Notes on a Minibinder Against a GIY-YIG Domain-Containing Protein

The target is a GIY-YIG domain-containing protein from Hyphomicrobiales, and the sequence shown may be one domain of it: MSNLPFRPYTSVSPPTILWHGQSGVRYPFELWPIGTVFRDHPGVYIFCKPAANGNWDAVYIGETKSFQSRLTDGLAQHHQWVSIVHCGASHLCVMHVPGGLTLRERIETDLRRHIKTPCNLQ

The starting binder is a minibinder of 66 residues: QSSKYEIYEVTLPDGSRIQLSPRMGLALFVDAKGKSSIYYLETKKAVEAFKKYIKKNYPDYQKVIQ

The two are predicted to dock like this:
């Protein structure tokens, strides 16, 4: 049984980055540059910047009912945008999470409890 | 009481993967092409049913304790 794809409207296949939660779950995220046009999908996102050896440092972890609204149309109005830019974020990791706010918040919390952010935005 | 985060993992012959977190109440599927699906198992009954399903159908599952 296949699921509908939850990728941006582009045809490019982005890298997958595994982010670990406190629970031990390894969450697959798609890595895109900031400025990517995202679909109106709910999920969890991580602003990130390059680190050593091709790894990534998380800058800010959040959830939204709409990637399009939060990360495309409303990007400059994100309540943490100035801090995110100041910390050097250049990319976004996104993972589509259908099923409602409760699950998105549980995943967001699981990630926030494990992942260190260099600017303490969390 | 101390909470244990156990994860049940299956890697299928086609390269697809299943992760079940009873503590989180979620099952995460990644198919052979890398497409992911997340399901919220909202009751203890649903979590236990899925755990039993994994044990029965994928006897080489891995169990990791965090």
């Amino acid at each position: 049984m296949s699921n509908l794809p939850f990728r941006p409207y582009t045809s490019v296949s982005p890298p997958t980055i595994l982010w670990h939660g406190q629970s031990g779950v390894r969450y697959p995220f798609e890595l895109w540059p900031i400025g990517t046009v995202f679909r109106d999908h709910p999920g969890v996102y991580i602003f990130c910047k390059p680190a050593a050896n091709g790894n990534w440092d998380a800058v800010y972890i959040g959830e939204t009912k709409s990637f399009q609204s939060r990360l495309t149309d409303g990007l400059a109005q994100h309540h943490q945008w100035v801090s995110i830019v100041h910390c050097g974020a250049s990319h976004l990791c996104v993972m589509h999470v259908p099923g409602g706010l409760t699950l998105r918040e549980r995943i967001e919390t699981d990630l926030r409890r494990h992942i260190k952010t260099p600017c303490n935005l969390q | 009481q101390s909470s244990k985060y156990e994860i049940y993992e299956v890697t299928l012959p086609d390269g697809s993967r299943i992760q079940l977190s009873p503590r989180m109440g979620l099952a995460l599927f990644v198919d052979a092409k890398g497409k992911s699906s997340i399901y919220y198992l909202e009751t203890k009954k649903a979590v236990e049913a899925f755990k039993k399903y994994i044990k029965k159908n994928y006897p080489d599952y891995q169990k990791v304790i965090q």

The structures and the binding outcomes in these notes all come from computation; none was measured in an experiment.

1. The first mutant carried G25K+L28Q+S37Q, and its modelled interaction was much weaker than that of the starting design, so none of the three was kept. L28, in the binder's third strand, had packed against the target's P28, a strand residue. Q28 made only marginal contact with V25, R26 and P28. Residue 25 lost its slight touch on the target's R106, while residue 37 had no steady contact before or after. Q19 also lost its contacts with R26. A likely factor is that a polar amide suits the nonpolar P28 less well than leucine does, but the three substitutions were not separated.

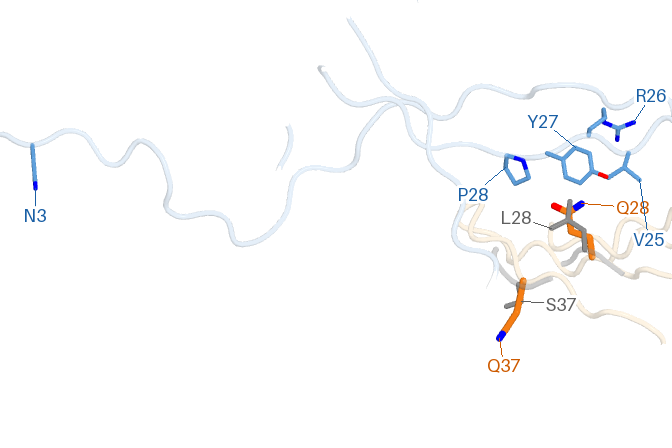
Close-up of L28Q and S37Q near the target's V25, R26, Y27 and P28, with the old side chains in gray, the new ones in orange and the target's residues in blue. Only one of the repeated predictions is pictured each time, with dashes for its possible hydrogen bonds; the description keeps to bonds found in a majority of the models.

2. The second mutant combined G25K+L28D on the starting design. Predicted affinity decreased greatly, and the working design stayed as it was. The model did not settle on a trustworthy placement for this mutant, so its new contacts cannot be read. What is known is the old arrangement: L28 against the target's P28, and G25 just touching R106. Aspartate brings a negative charge to a spot where leucine had met a nonpolar residue, which may have hurt. G25K was present again, however, and could share the blame.

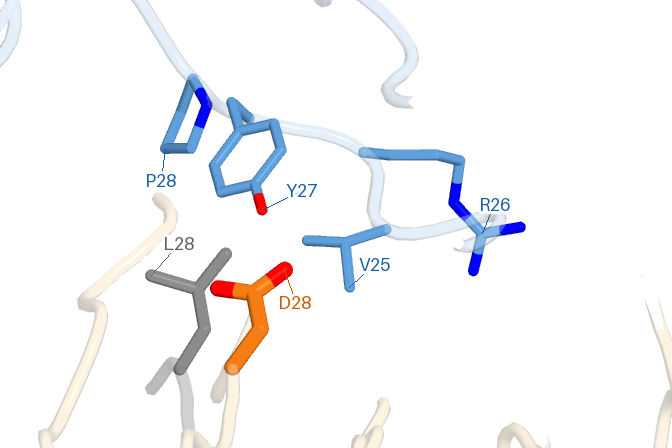
Close-up of L28D near the target's V25, R26, Y27 and P28.

3. Next came G25Y+I38V+Y40D, computed to be favorable: the modelled interaction got stronger, and all three substitutions entered the working design. Residues 38 and 40 lie in the binder's fourth strand. Y40 had packed on the target's T102, L103 and R106; D40 kept L103 and formed a salt bridge with R106. V38 touched M95 and I107 more lightly than I38 had, and Y25 still only grazed R106. The opposite charges of D40 and R106 offer a plausible reason for the gain, though the set was tested only as a whole.

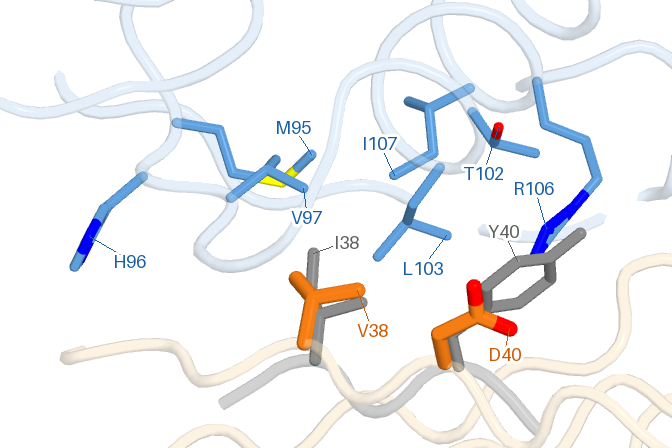
Close-up of I38V and Y40D near the target's M95, L103, R106 and I107.

4. The fourth mutant added E9N+M24L+L28I to that design. Predicted affinity increased again, and the three were carried forward. In the first strand, E9 had made a salt bridge with the target's R26, which N9 only brushed. L24, in a loop, still packed on S23 and D110, and its backbone still hydrogen-bonded to R106, but it lost M24's packing on R106. I28 packed on Y27 as well as P28. That wider nonpolar contact may have helped, while the loss of a salt bridge at residue 9 is not an obvious benefit. No single substitution can be credited.

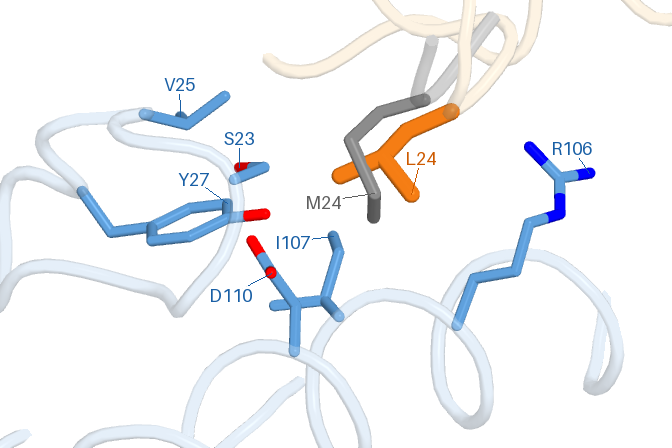
Close-up of M24L near the target's S23, R106, I107 and D110.

5. S2G+Y5F+I28F was tried next, and the modelled interaction became much weaker; the working design was unchanged. S2 had no steady contact with the target. Y5, in the first strand, had packed on the loop residues Q22 and S23, and I28 on Y27 and P28. No reliable pose emerged for the mutant, so the fate of those contacts is unknown. Phenylalanine is bulkier than isoleucine and may not have fitted at residue 28, but Y5F, which removes a hydroxyl, changed at the same time.

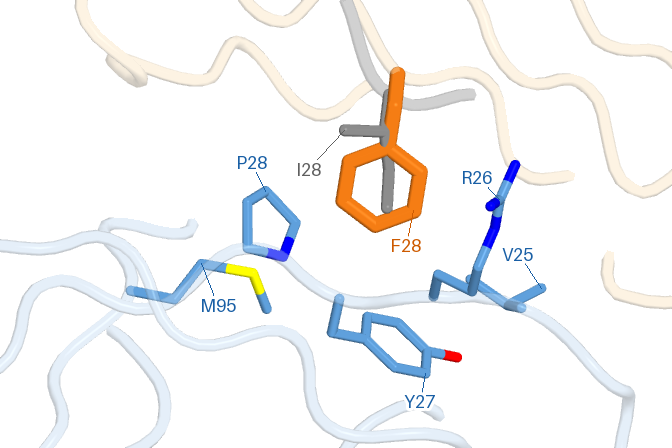
Close-up of I28F near the target's V25, R26, Y27, P28 and M95.

6. The mutant with Y5L+S21A+V38D was computed to be strongly unfavorable, and nothing was carried forward. The binder took up a different pose. L5 now packed on the target's Y27 and I107 instead of Q22 and S23, and A21 touched L103 slightly rather than V25. V38 had packed on M95 and V97, whereas D38 packed on T102 and formed a salt bridge with R106. That new ion pair did not rescue the prediction. A charged side chain is probably a poor replacement for valine beside M95 and V97, though the other two substitutions may have contributed.

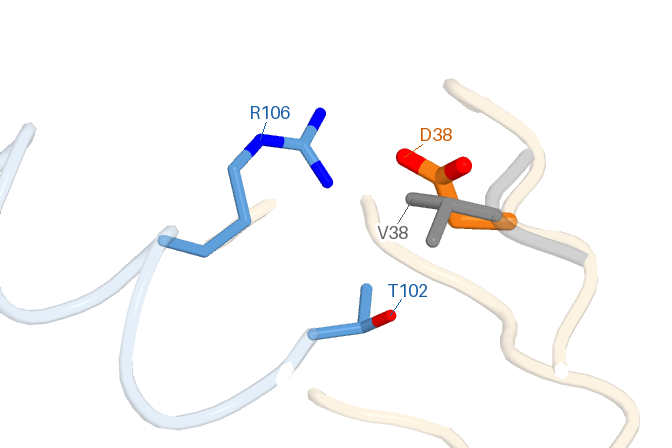
Close-up of V38D near the target's T102 and R106, with the old binder laid onto the new pose.

7. With L24F+D40E+Q66N, predicted affinity decreased, and the working design was retained. F24 kept the contacts of L24, including the backbone hydrogen bond to the target's R106. N66, in the fifth strand, gained a hydrogen bond to the backbone of S23 but no longer packed on G24. E40 still packed on L103 but lost the salt bridge with R106. Glutamate has the same charge as aspartate but a longer side chain, so that difference in length may matter here. L26 also lost its packing on I107.

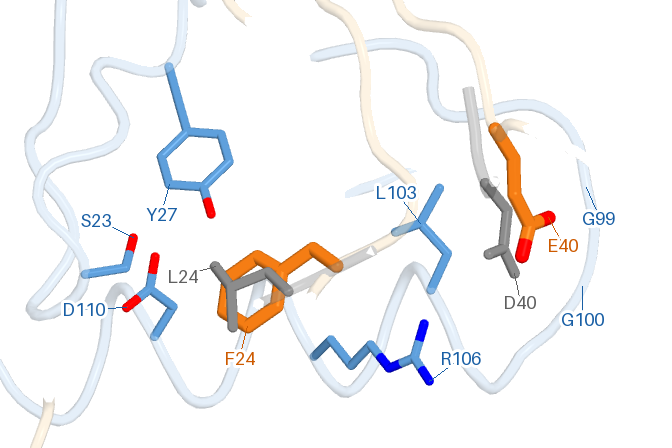
Close-up of L24F and D40E near the target's S23, L103, R106 and D110.

8. S2Q+V38P+Y39M gave a weaker modelled interaction, so it was set aside. Residue 2 had no steady target contact with either side chain, and residue 39 touched L103 only slightly in both forms. The clearer change was at residue 38, where proline kept V97 but lost M95. Nearby, L26 exchanged its packing on L103 for packing on Y27. Proline has no backbone hydrogen to donate to a strand, which may have made it a poor fit in this one.

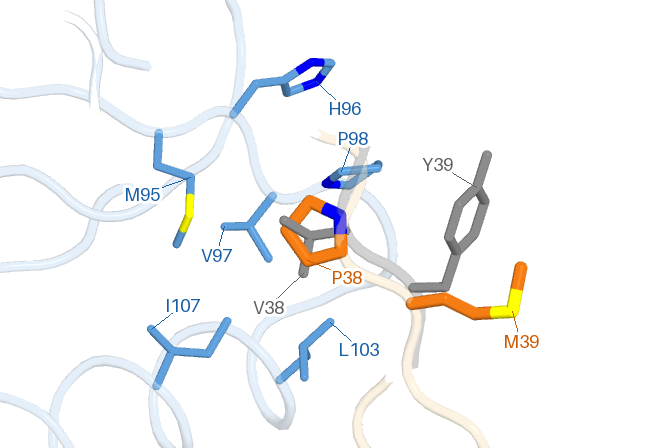
Close-up of V38P and Y39M near the target's M95, V97, L103 and I107.

9. The ninth mutant held S21D+L24T+Q66M. It was computed to be far less favorable than the working design, which remained in place. The pose shifted. T24 kept the backbone hydrogen bond to the target's R106 but packed on V25 instead of S23 and D110. M66 moved from S23 and G24 to R26, and D21 still only grazed V25. I7, in the first strand, lost its packing on G24 and V25. Threonine is smaller and more polar than leucine, which may have weakened the hold at residue 24, although all three changes could have moved the binder.

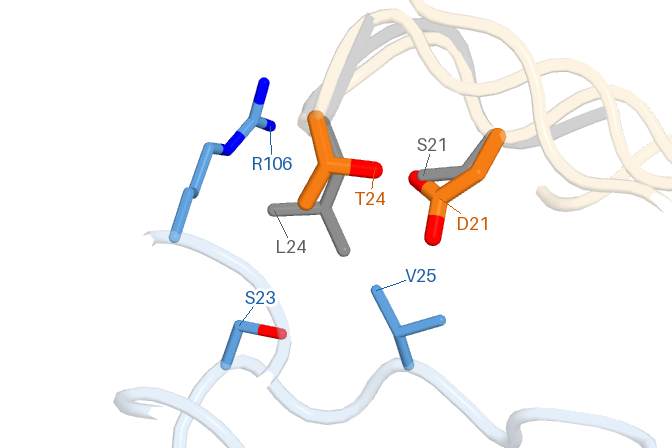
Close-up of S21D and L24T near the target's S23, V25 and R106, with the old binder laid onto the new pose.

10. Y25V+D40T followed, and predicted affinity decreased; neither substitution was kept. V25 touched the target's R106 as lightly as Y25 had. T40 still packed on L103 but, being uncharged, could not keep the salt bridge that D40 had made with R106. Losing that charge pair is a reasonable explanation, but Y25V was never separated from it.

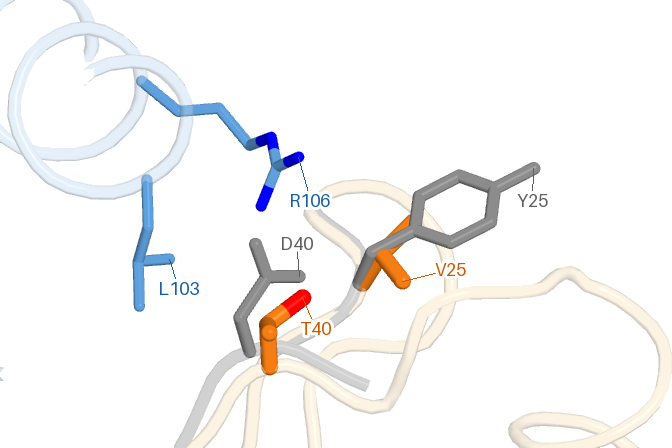
Close-up of Y25V and D40T near the target's L103 and R106.

11. I28F+V38S+D40E was the next set, and the modelled interaction became much weaker, leaving the working design as before. No dependable pose was obtained, so only the contacts at risk can be named: I28 on the target's Y27 and P28, V38 on M95 and V97, and D40 on L103 and R106. Serine is smaller and more polar than valine, and may have offered too little nonpolar surface at residue 38. The result does not show which substitution did the most harm.

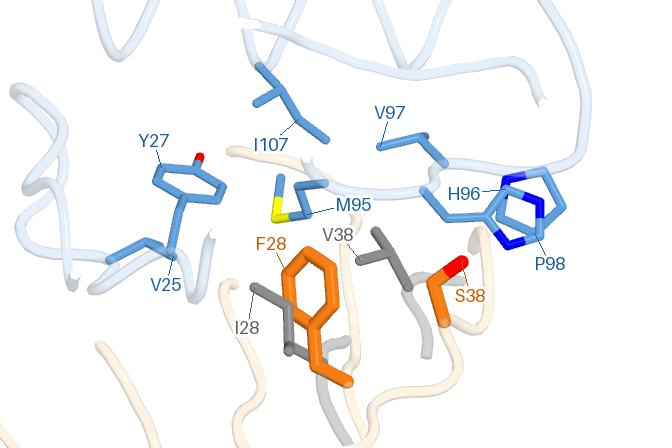
Close-up of I28F and V38S near the target's Y27, M95, V97 and P98, with the mutant laid onto the earlier design's pose.

12. In the mutant with Y5I+V38N, predicted affinity decreased greatly, and both substitutions were dropped. I5 packed on S23 and G24, giving up Q22. N38 gained a hydrogen bond to the backbone of the target's H96 and kept V97, but lost M95. Q66 lost its packing on S23 and G24, while L26 gained Y27. The new hydrogen bond evidently did not make up for the rest; a polar side chain was probably a poor partner for the nonpolar M95.

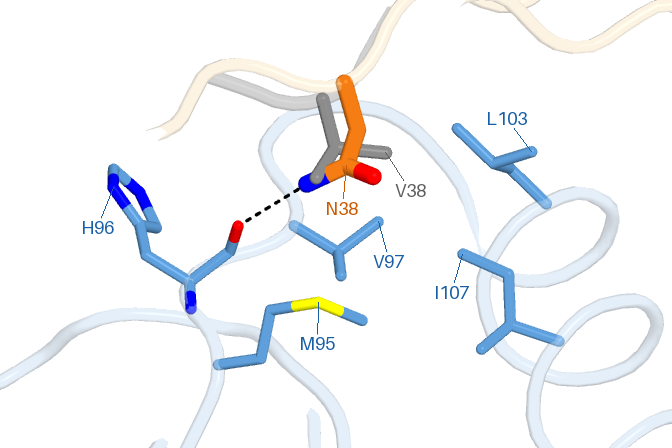
Close-up of V38N near the target's M95, H96, V97 and I107.

13. I7V+S21A was computed to be favorable, with a stronger modelled interaction, and both substitutions joined the working design. V7 packed on the target's G24 and V25 just as I7 had, and A21, in the second strand, still only grazed V25. The larger differences lay elsewhere. Y25 now packed on R106, L26 on V25, and Q19 on R26 instead of V25, while L24 lost its packing on S23 and its backbone hydrogen bond to R106. The added nonpolar contact between L26 and V25 may have helped, but how two such modest substitutions brought it about is not clear from the contacts.

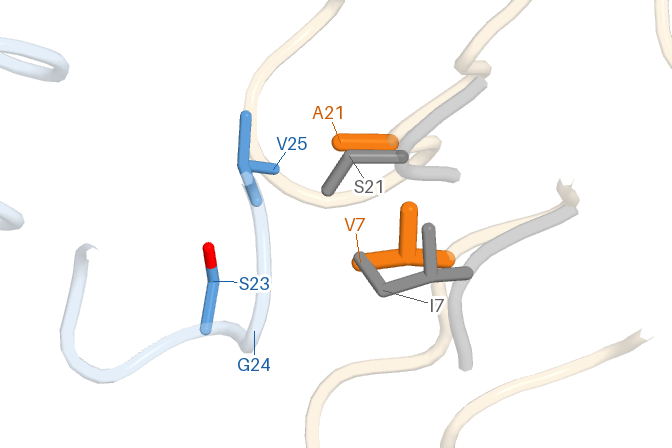
Close-up of I7V and S21A near the target's S23, G24 and V25.

14. A21Y+L24A+D40L was then tested on the updated design. The modelled interaction was much weaker, and the design did not change. The pose shifted. Y21 packed on the target's V25 and hydrogen-bonded to the backbone of R26, yet V7 lost both G24 and V25, and Q19 lost its own hydrogen bond to the backbone of R26. A24 made a backbone hydrogen bond to R106, and L40 still packed on L103. Tyrosine is far larger than alanine and may have crowded the neighboring contacts, though the other substitutions could also have played a part.

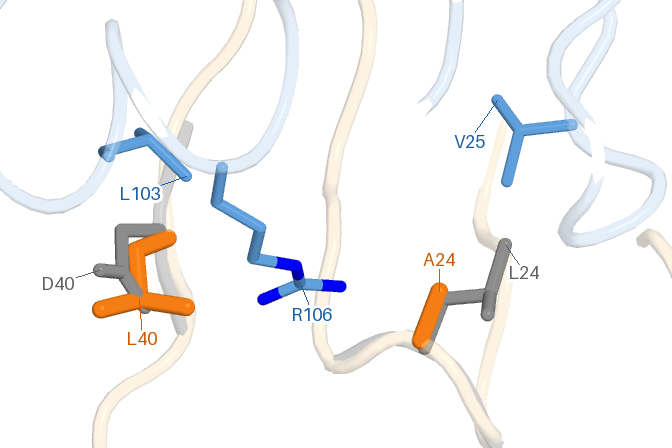
Close-up of L24A and D40L near the target's V25, L103 and R106, with the old binder laid onto the new pose.

15. For R17W+Y25V+D40Q, predicted affinity decreased, and the working design stood. W17, in the second strand, packed on the target's L18 and R26, where R17 had made no steady contact. V25 kept its packing on R106, and Q40 kept L103. L24 regained its backbone hydrogen bond to R106, but L26 lost V25 and Y27. That lost nonpolar packing may have outweighed the gains, though the contacts do not tie it to any one substitution.

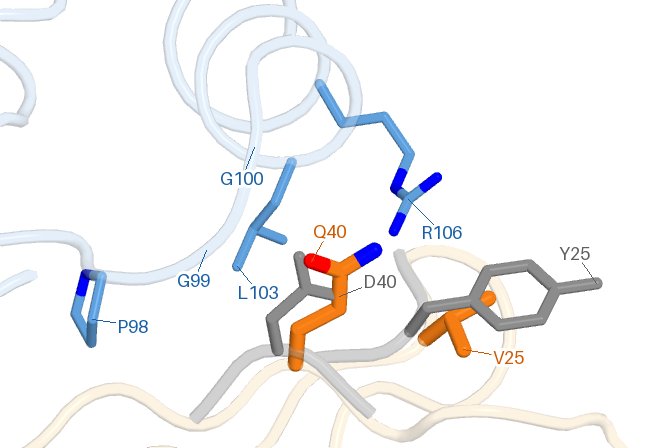
Close-up of Y25V and D40Q near the target's P98, L103 and R106.

16. The mutant I28Y+D40I was computed to be strongly unfavorable and was not adopted. The model gave no firm pose, so the new contacts are unknown. Before the change, I28 had packed on the target's Y27 and P28, and D40 on L103. Tyrosine is larger than isoleucine and carries a polar hydroxyl, so it may not have fitted at residue 28. D40I remains a possible contributor.

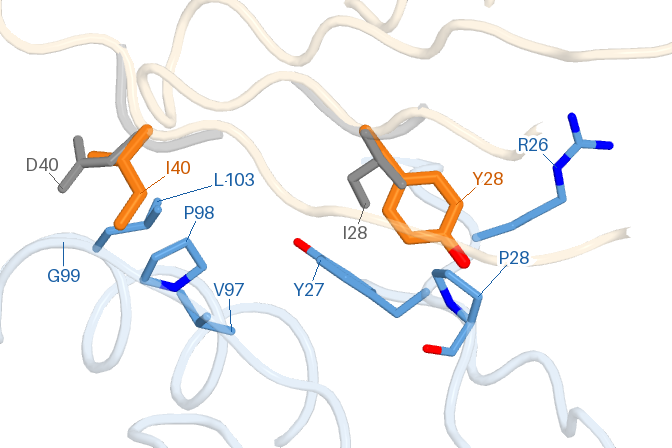
Close-up of I28Y and D40I near the target's Y27, P28, P98 and L103, with the mutant laid onto the earlier design's pose.

17. N9W+A21V+Y39D again left the working design in place, because the modelled interaction became much weaker. N9 had hydrogen-bonded to the target's R26; W9 packed on R26 without that bond. V21 packed on V25, but V7 lost both G24 and V25, and L26 lost V25. Residue 39 touched L103 slightly in either form. Valine is bulkier than alanine, so crowding at residue 21 may have displaced V7, but the substitution at residue 9 cannot be ruled out.

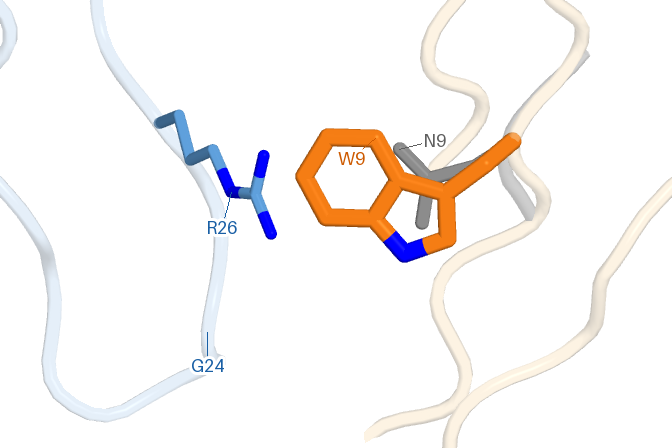
Close-up of N9W near the target's G24 and R26.

The best design overall was therefore the one reached with I7V+S21A, which also carried G25Y, I38V, Y40D, E9N, M24L and L28I. Its predicted affinity was much higher than that of the starting design: QSSKYEVYNVTLPDGSRIQLAPRLYLAIFVDAKGKSSVYDLETKKAVEAFKKYIKKNYPDYQKVIQ

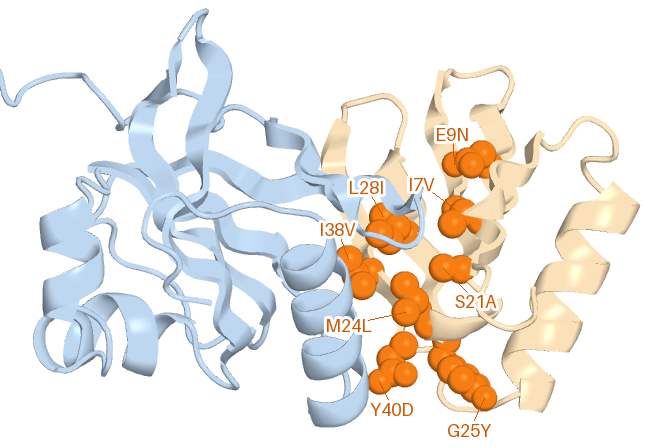
The whole final complex, with the target in pale blue, the binder in pale orange and the side chains that differ from the start shown as orange spheres.

What this target wants from a binder, as far as the predictions show, is a set of nonpolar side chains along its strands, with a few polar partners at the edges. Every mutant changed at least two residues, so these lessons are tendencies, not isolated effects.

Binder residue 28 faces the target's Y27 and P28, and the predictions favor a medium-sized aliphatic side chain there, isoleucine in the best design. Sets with glutamine, aspartate, phenylalanine or tyrosine at this position all fared much worse. Residue 38 meets M95 and V97 and also favors a branched aliphatic, with valine in the best design. Aspartate, asparagine, serine and proline all came with losses, even when a new polar contact formed. L26 adds packing on V25, Y27, L103 and I107, and V7 packs on G24 and V25. Residue 21, close to V25, seems to call for something small: alanine was kept, while the sets with aspartate, tyrosine or valine were much worse.

Polar and aromatic positions need more care. Y5 packs on S23, and the sets replacing it with phenylalanine, leucine or isoleucine all did badly. N9 and Q19 both engage R26, and tryptophan at residue 9 came with a large loss. Y25 packs on R106; lysine and valine at that position appeared only in sets that did worse. At residue 40, aspartate is favored over every replacement tried after it. Its salt bridge with R106 may have helped at first, but the final model shows only packing on L103, so charge alone does not explain the preference. Leucine at residue 24 and glutamine at residue 66 also outlasted their alternatives, though never in isolation.

The predictions therefore favor keeping polar groups away from P28 and M95, avoiding bulky aromatics at residue 28 and extra bulk at residue 21, and not counting on one new hydrogen bond or salt bridge to repay lost nonpolar packing.